# Mutating a helical minibinder against a Paraburkholderia OB-fold protein

Target, a Zn-ribbon domain-containing OB-fold protein from Paraburkholderia, or possibly one domain of it: MENILPSRHVDPVGRDTRNQLVLRGAVCCVCRCQVFPFSNVCPSCMGEQMSVEEFPRTGTLYSFTVMHVGPSEWRKPFAVGYVDLTNGVRVFAHLEGSRPLKIGATVELTDDVVPVGADQGVRPLFAFRSVGS

Starting minibinder, 67 residues: GKKEEEKIFIELLVPHLEIQLEAAKKKNPEKAIRALKDMVKQIIKQFGLPYDDSELIEFVLDYLIKQ

Co-folded model of the target and the binder:
Amino acid sequence: MENILPSRHVDPVGRDTRNQLVLRGAVCCVCRCQVFPFSNVCPSCMGEQMSVEEFPRTGTLYSFTVMHVGPSEWRKPFAVGYVDLTNGVRVFAHLEGSRPLKIGATVELTDDVVPVGADQGVRPLFAFRSVGS
Amino acid sequence: GKKEEEKIFIELLVPHLEIQLEAAKKKNPEKAIRALKDMVKQIIKQFGLPYDDSELIEFVLDYLIKQ
């Protein structure tokens, strides 16, 4: 393998120019495949020219599960699910908030997440929560 | 070794990764593994998982290869 460039470090969350929380994913420069989480290799065309791009902060809840089991340090129960972002990318993430979860509901990105570890210092970087009145 | 409850959590993630990497596995298995490693590192950071990269990567690779 002649390509020895190191993998780039990418924080999966950031702030846009309006100081709004956004996800950071990858878009292939060759085939335009959109990928989250970031990868240096396009899973569609195997190209290695991946651009870091800001992804939408809203989406639709595709599915969810309330877990009563999981990593041993984590408090239970907790909710996780798949969110289809408005750009079509599907993201697996924690689901937060007091509103009932409903498949098809609009959800938004948040970094106001509950610590998951026993020591209260372990936090997910982001979650999604239902948008509501 | 991996704990049973951690295995259940990761099994919710695997179908998504498998679909994304299905074409890659056929075209270039070595690049598919690199993409998987990249994605797993990001997931560890995203969720604050109590593993290092090697532990989770090995578990996911074992699951995907043996399926």
């Amino acid at each position: 393998m002649e390509n020895i460039l190191p993998s780039r470090h990418v924080d999966p969350v950031g702030r846009d120019t309006r100081n709004q929380l956004v996800l950071r994913g990858a878009v292939c420069c060759v085939c335009r495949c959109q990928v989250f989480p970031f990868s240096n290799v396009c899973p569609s065309c195997m190209g290695e020219q991946m651009s870091v791009e800001e992804f939408p902060r809203t989406g639709t809840l595709y599915s969810f599960t309330v877990m009563h089991v999981g990593p041993s340090e984590w408090r239970k129960p907790f909710a996780v699910g798949y969110v289809d972002l408005t750009n079509g990318v599907r993201v697996f993430a924690h689901l937060e908030g007091s509103r009932p979860l409903k498949i098809g509901a609009t959800v938004e990105l948040t970094d106001d997440v509950v610590p998951v570890g026993a020591d209260q210092g372990v936090r997910p970087l982001f979650a999604f929560r239902s948008v509501g009145s | 070794g991996k704990k049973e409850e951690e295995k259940i959590f990761i099994e919710l993630l695997v179908p998504h990764l498998e679909i994304q990497l299905e074409a890659a596995k056929k075209k270039n298995p070595e690049k598919a593994i690199r993409a998987l490693k990249d994605m797993v590192k990001q997931i560890i950071k995203q969720f604050g998982l109590p593993y290092d990269d090697s532990e989770l990567i090995e578990f996911v690779l074992d699951y995907l290869i043996k399926q």

The site combined the target's strand residues Met67, Phe78, Tyr82 and Phe92 with loops carrying Pro71 and Trp74 on one side and Val41, Pro43, Met46 and Glu48 on the other. The binder lay across it with two helices. All structures and outcomes here were computed, and none was tested by experiment. Each variant was built on and compared with the incumbent, the best design up to that point.

## Asp38Tyr

The binder's Asp38, in helix 2, hydrogen-bonded to target Ser39 and Asn40. Replacing it with tyrosine was predicted to be neutral. The ring lay against target Phe38 and Asn40, and the residue bonded to the backbone of target Arg8, apparently trading one set of contacts for an equivalent one.

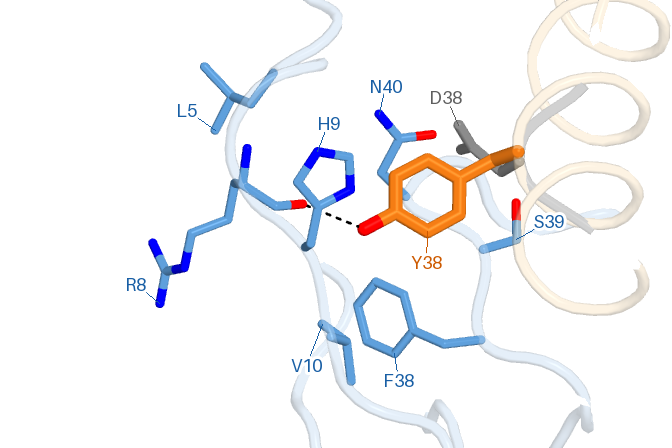
Asp38Tyr near target Arg8, Phe38, Ser39 and Asn40, with the old side chain in gray, the new one in orange and target residues in blue. Only one of the repeated predictions is pictured each time, with dashes for its possible hydrogen bonds; a bond that most other predictions lack is treated as absent in the text.

## Lys31Glu and Gly48Ser

Binder Lys31, in helix 2, rested on target Val41 and Met46 and formed a salt bridge with Glu48, while the binder's loop residue Gly48 grazed target Trp74 and Arg123. The pair came out level in the prediction. Glu31 faced the like charge of target Glu48, and Ser48 bonded to the target's Arg123 backbone. The gain may have offset the repulsion, or both may have mattered little.

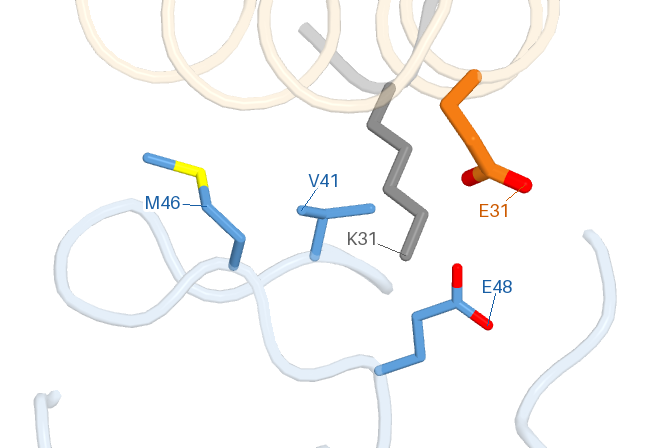
Lys31Glu beside target Val41, Met46 and Glu48.

## Leu13Val and Ala24Leu

In helix 1, binder Leu13 touched target Phe92, and binder Ala24 touched target Pro43 and Met46. These mutations were computed to make no real difference. Both new residues kept the same partners, suggesting that these nonpolar contacts tolerated some change in size.

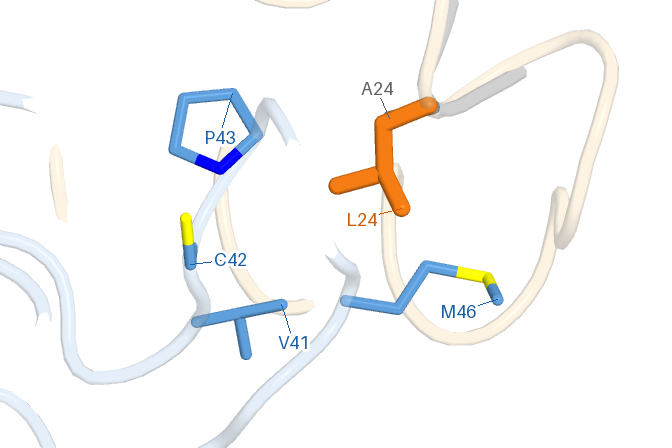
Ala24Leu near target Val41, Pro43 and Met46.

## Lys3Met and Gln20Leu

Lys3, near the binder's N-terminus, had no stable target contact, and Gln20 in helix 1 only brushed target Val35, Phe36 and Pro43. Predicted binding was about unchanged. Met3 found no partner and Leu20 remained at the margin, so the added hydrophobicity probably went unused.

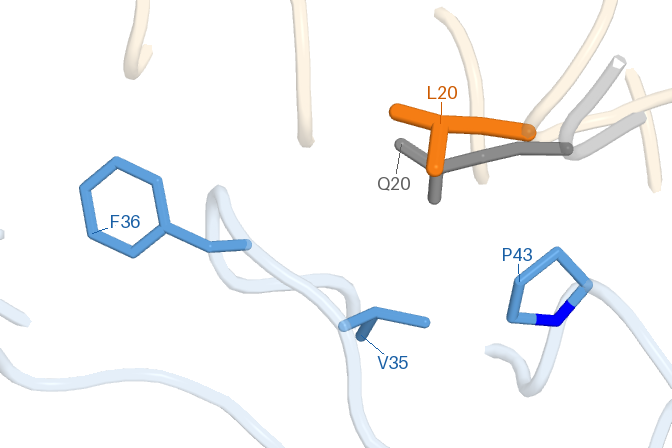
Gln20Leu near target Val35, Phe36 and Pro43.

## Ala24Leu and Arg34Lys

Binder Ala24 sat on target Pro43 and Met46, and Arg34 in helix 2 lay on target Val41 and paired with Glu48. This variant was predicted to be neutral. Lys34 preserved both interactions, as a long cationic side chain can, while Leu24 touched target Val41 and Met46.

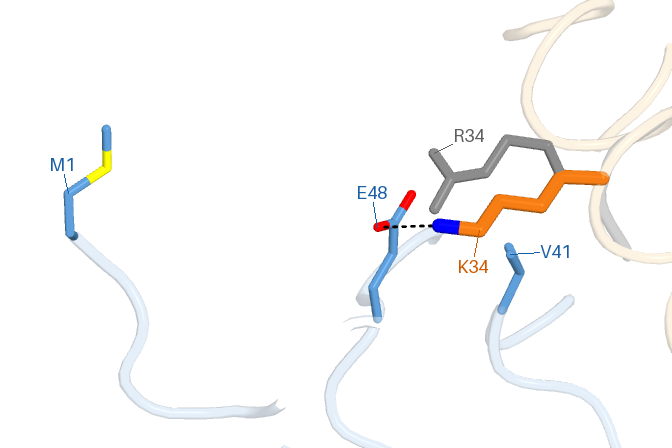
Arg34Lys with target Met1, Val41 and Glu48.

## Lys31Leu and Arg34Tyr

These mutations replaced both binder residues that formed salt bridges with target Glu48. The variant came out even with the incumbent in the prediction. Leu31 retained target Val41, while Tyr34 packed against target Leu5, Pro6 and Ser7 and bonded to their backbone. Those contacts may have compensated for the lost charge pairs.

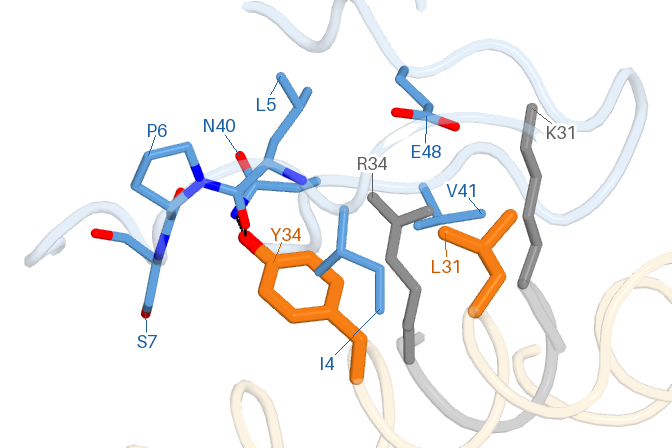
Arg34Tyr and Lys31Leu near target Leu5, Pro6, Ser7, Val41 and Glu48.

## Leu49Val and Tyr51His

In the loop after helix 2, binder Leu49 leaned on target Trp74, and Tyr51 skimmed target Pro71. The combination was predicted to be deleterious. Val49 still reached Trp74, but His51 had no lasting contact. A shorter, β-branched residue at 49 may have fitted less well, although neither mutation was tried alone.

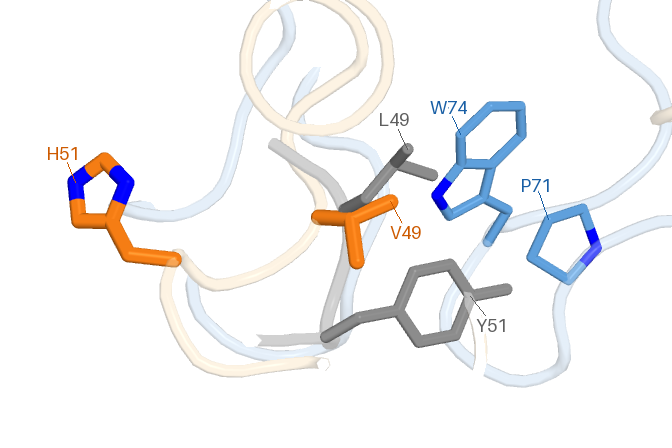
Leu49Val and Tyr51His near target Pro71 and Trp74.

## Lys3Glu and Ala24Leu

Binder Lys3 was free of the target, and Ala24 contacted target Pro43 and Met46. The pair was computed to be neutral. Glu3 stayed unengaged. Leu24 added target Val41, but binder Lys27 and Lys31 lost contacts with the same target loop, so the leucine perhaps only redistributed the packing.

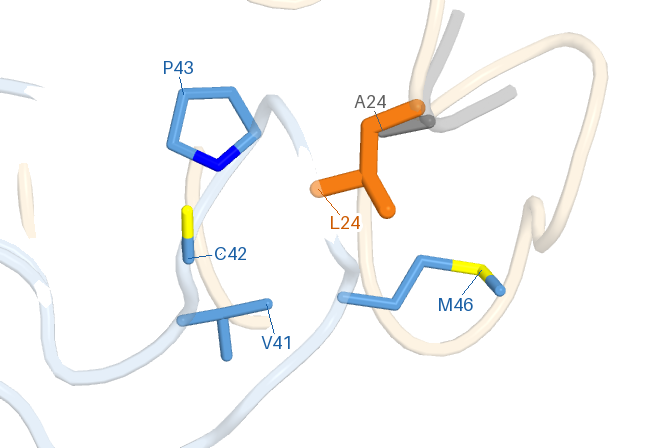
Ala24Leu against target Val41, Pro43 and Met46.

## Arg34Trp and Leu49Ile

Binder Arg34 engaged target Val41 and Glu48, and binder Leu49 rested on target Trp74. This variant came out behind in the prediction. Trp34 kept Val41 but could not form the salt bridge, and Ile49 still touched Trp74. Since the bridge had been lost before without penalty, β-branching at 49 was again a plausible, though unproven, cause.

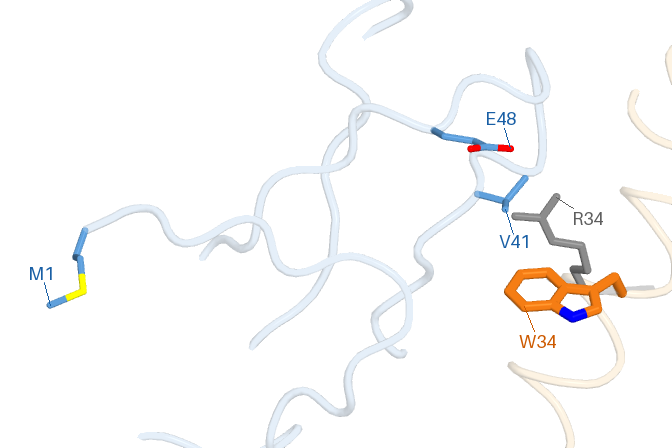
Arg34Trp near target Met1, Val41 and Glu48.

## Lys3Phe

Binder Lys3 had no steady partner on the target. Phenylalanine left the prediction essentially where it was. The ring made no persistent contact either, consistent with a position outside the interface.

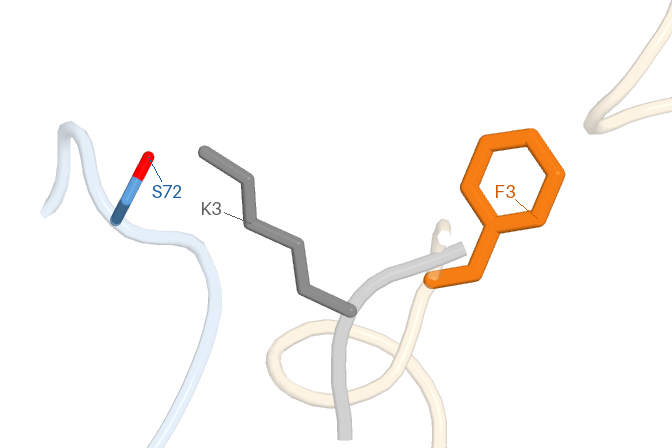
Lys3Phe with target Ser72.

## Lys3Glu and Ala23Leu

The unengaged binder Lys3 was mutated along with Ala23, which made glancing contact with target Pro43 from helix 1. Together they were predicted to be neutral. Glu3 remained free, and Leu23 reached target Ser44, a small polar residue that probably offered little surface to bury.

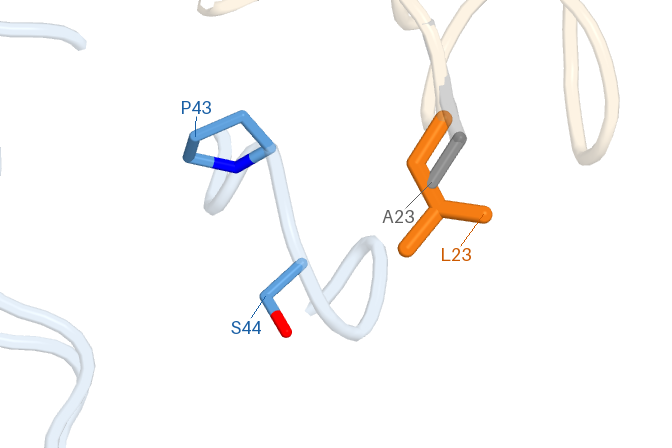
Ala23Leu beside target Pro43 and Ser44.

## Gln20Ile and Ala23Gly

Binder Gln20 and Ala23 both lay at the fringe of target Pro43. The double mutant was predicted to bind more tightly and became the incumbent. Ile20 packed on Pro43, while Gly23 stayed marginal. Elsewhere, binder Met39 and Ile43 gained target Val35 and Pro37. A nonpolar branch suits a proline ring, and glycine may have let the helix settle closer. Leucine at 20 had shown no benefit, so hydrophobicity alone seemed insufficient.

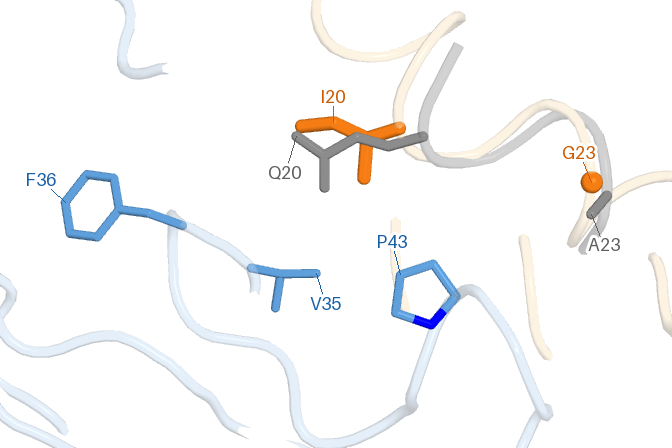
Gln20Ile and Ala23Gly near target Val35, Phe36 and Pro43.

## Arg34Lys

In the new incumbent, binder Arg34 still contacted target Val41 and Glu48. Lysine alone was computed to be unfavorable. It left both partners for a salt bridge with target Glu2, and binder Glu6 and Ile8 lost their hold on the target's Val69–Ser72 loop. The same mutation had been tolerated alongside Ala24Leu, where it kept its partners, so its cost appeared to depend on context.

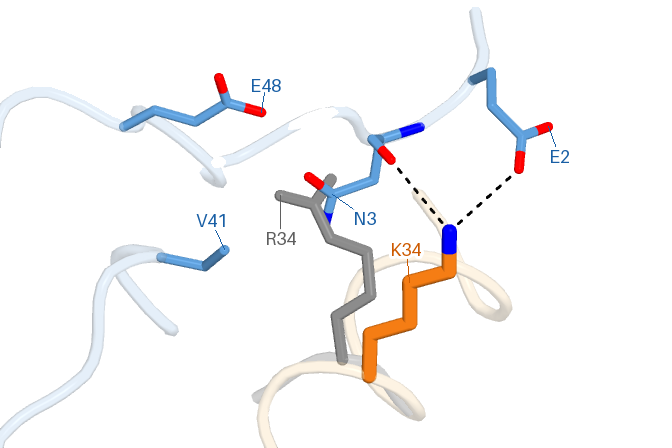
Arg34Lys among target Glu2, Asn3, Val41 and Glu48.

## Phe9Val

Binder Phe9, in helix 1, nestled among target Pro71, Trp74, Phe78 and Phe92. Valine was predicted to be neutral. It lost only Phe92, suggesting that a smaller hydrophobic residue could serve this pocket.

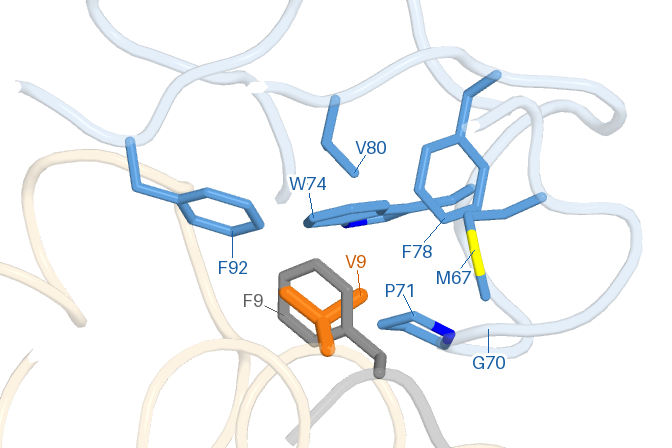
Phe9Val among target Met67, Pro71, Trp74, Phe78 and Phe92.

## Leu12Trp and His16Ala

One turn apart in helix 1, binder Leu12 touched target Met67, and binder His16 lay against target Tyr82, Arg90 and Phe92. The pair came out ahead in the prediction and was carried forward. Trp12 spread over target Ser63, Phe64, Thr65, Met67, Tyr82 and Phe92, while Ala16 packed on Tyr82 and bonded to it through its own backbone. The broad indole probably suited this strand surface, with alanine making room, but their contributions were not separated.

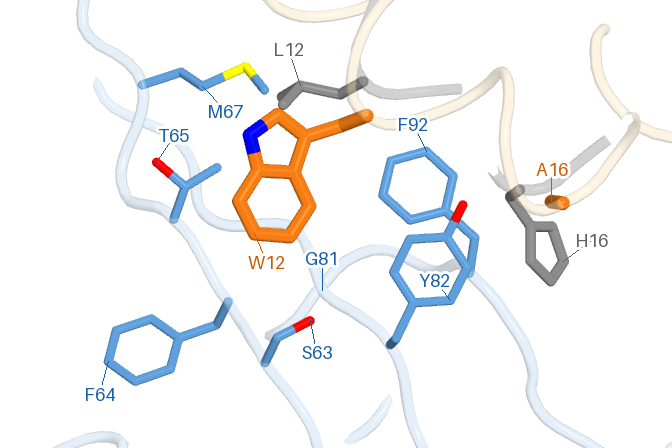
Leu12Trp and His16Ala over target Ser63, Phe64, Thr65, Met67, Tyr82 and Phe92.

## Phe9Glu and Gly23Glu

Binder Phe9 now touched target Met67 as well as Pro71, Trp74, Phe78 and Phe92, and binder Gly23 hovered by target Pro43 and Met46. With both glutamates, the binder was predicted to bind more weakly. Glu9 left the aromatic residues for target Gly70, Pro71 and the Ser72 backbone, binder Trp12 reached toward the vacated pocket, and Glu23 met target Pro43. A carboxylate likely suited the nonpolar pocket poorly, though Glu23 may have shared the cost.

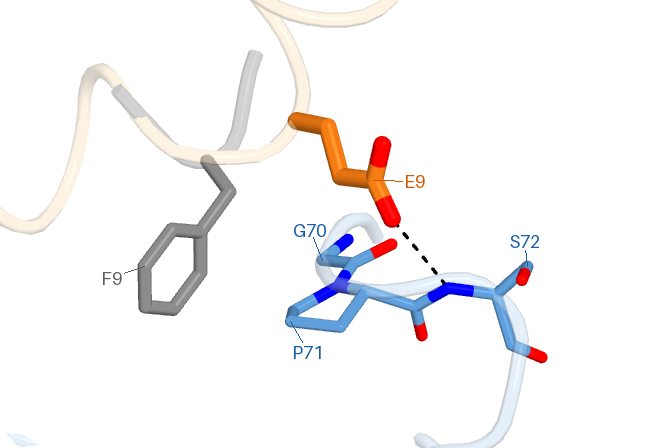
Phe9Glu near target Gly70, Pro71 and Ser72, with the old binder laid onto the new pose.

## Asp38Ser

Binder Asp38 by now retained only a hydrogen bond to target Asn40. Serine was predicted to be beneficial, and this variant became the incumbent. Ser38 had no steady target contact, while binder Glu5 and Asn28 picked up target Val69 and Met46. The local contacts did not explain the gain. Shedding a partly buried charge may have helped, although tyrosine had brought no benefit in the starting design.

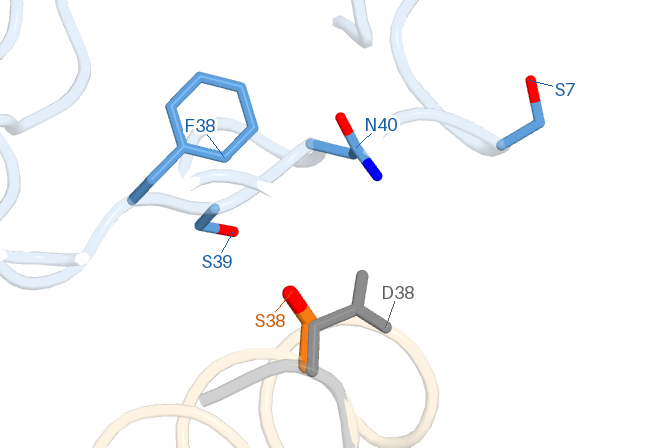
Asp38Ser near target Ser7, Phe38, Ser39 and Asn40.

## The resulting design

The best design carried Leu12Trp, His16Ala, Gln20Ile, Ala23Gly and Asp38Ser. It came out far ahead of the start in the prediction, with a confidently modelled interface.

Its sequence: GKKEEEKIFIEWLVPALEIILEGAKKKNPEKAIRALKSMVKQIIKQFGLPYDDSELIEFVLDYLIKQ

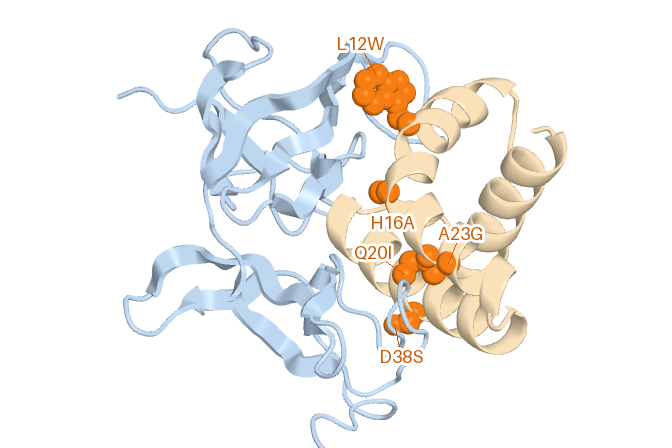
The whole final complex, with the target in pale blue, the binder in pale orange and side chains that differ from the start as orange spheres.

## What the predictions favored for this target

The predictions favored nonpolar coverage of the target's strands and neighboring aromatic residues. On the binder, this meant tryptophan at 12 paired with alanine at 16 over target Tyr82, and a hydrophobic residue at 9, either phenylalanine or, before Trp12 was introduced, valine. Binder Phe47 on target Trp74 and Phe92, and binder Gln46 bonding to the backbone of target Phe92 and Leu125, also carried the interface but were never varied.

Near target Pro43, binder Ile20 with Gly23 was favored, although Ile19 held that contact in the final model. Small, uncharged serine was preferred to aspartate at binder position 38. Binder Arg34, facing target Glu48, and Leu49, on target Trp74, were the safer choices to keep.

The changes to avoid were glutamates at binder positions 9 and 23 together, lysine at 34 once Ile20 and Gly23 were present, and the pairs that put valine or isoleucine at 49. Variants that altered binder position 3 or added leucine at 23 or 24 brought no predicted gain.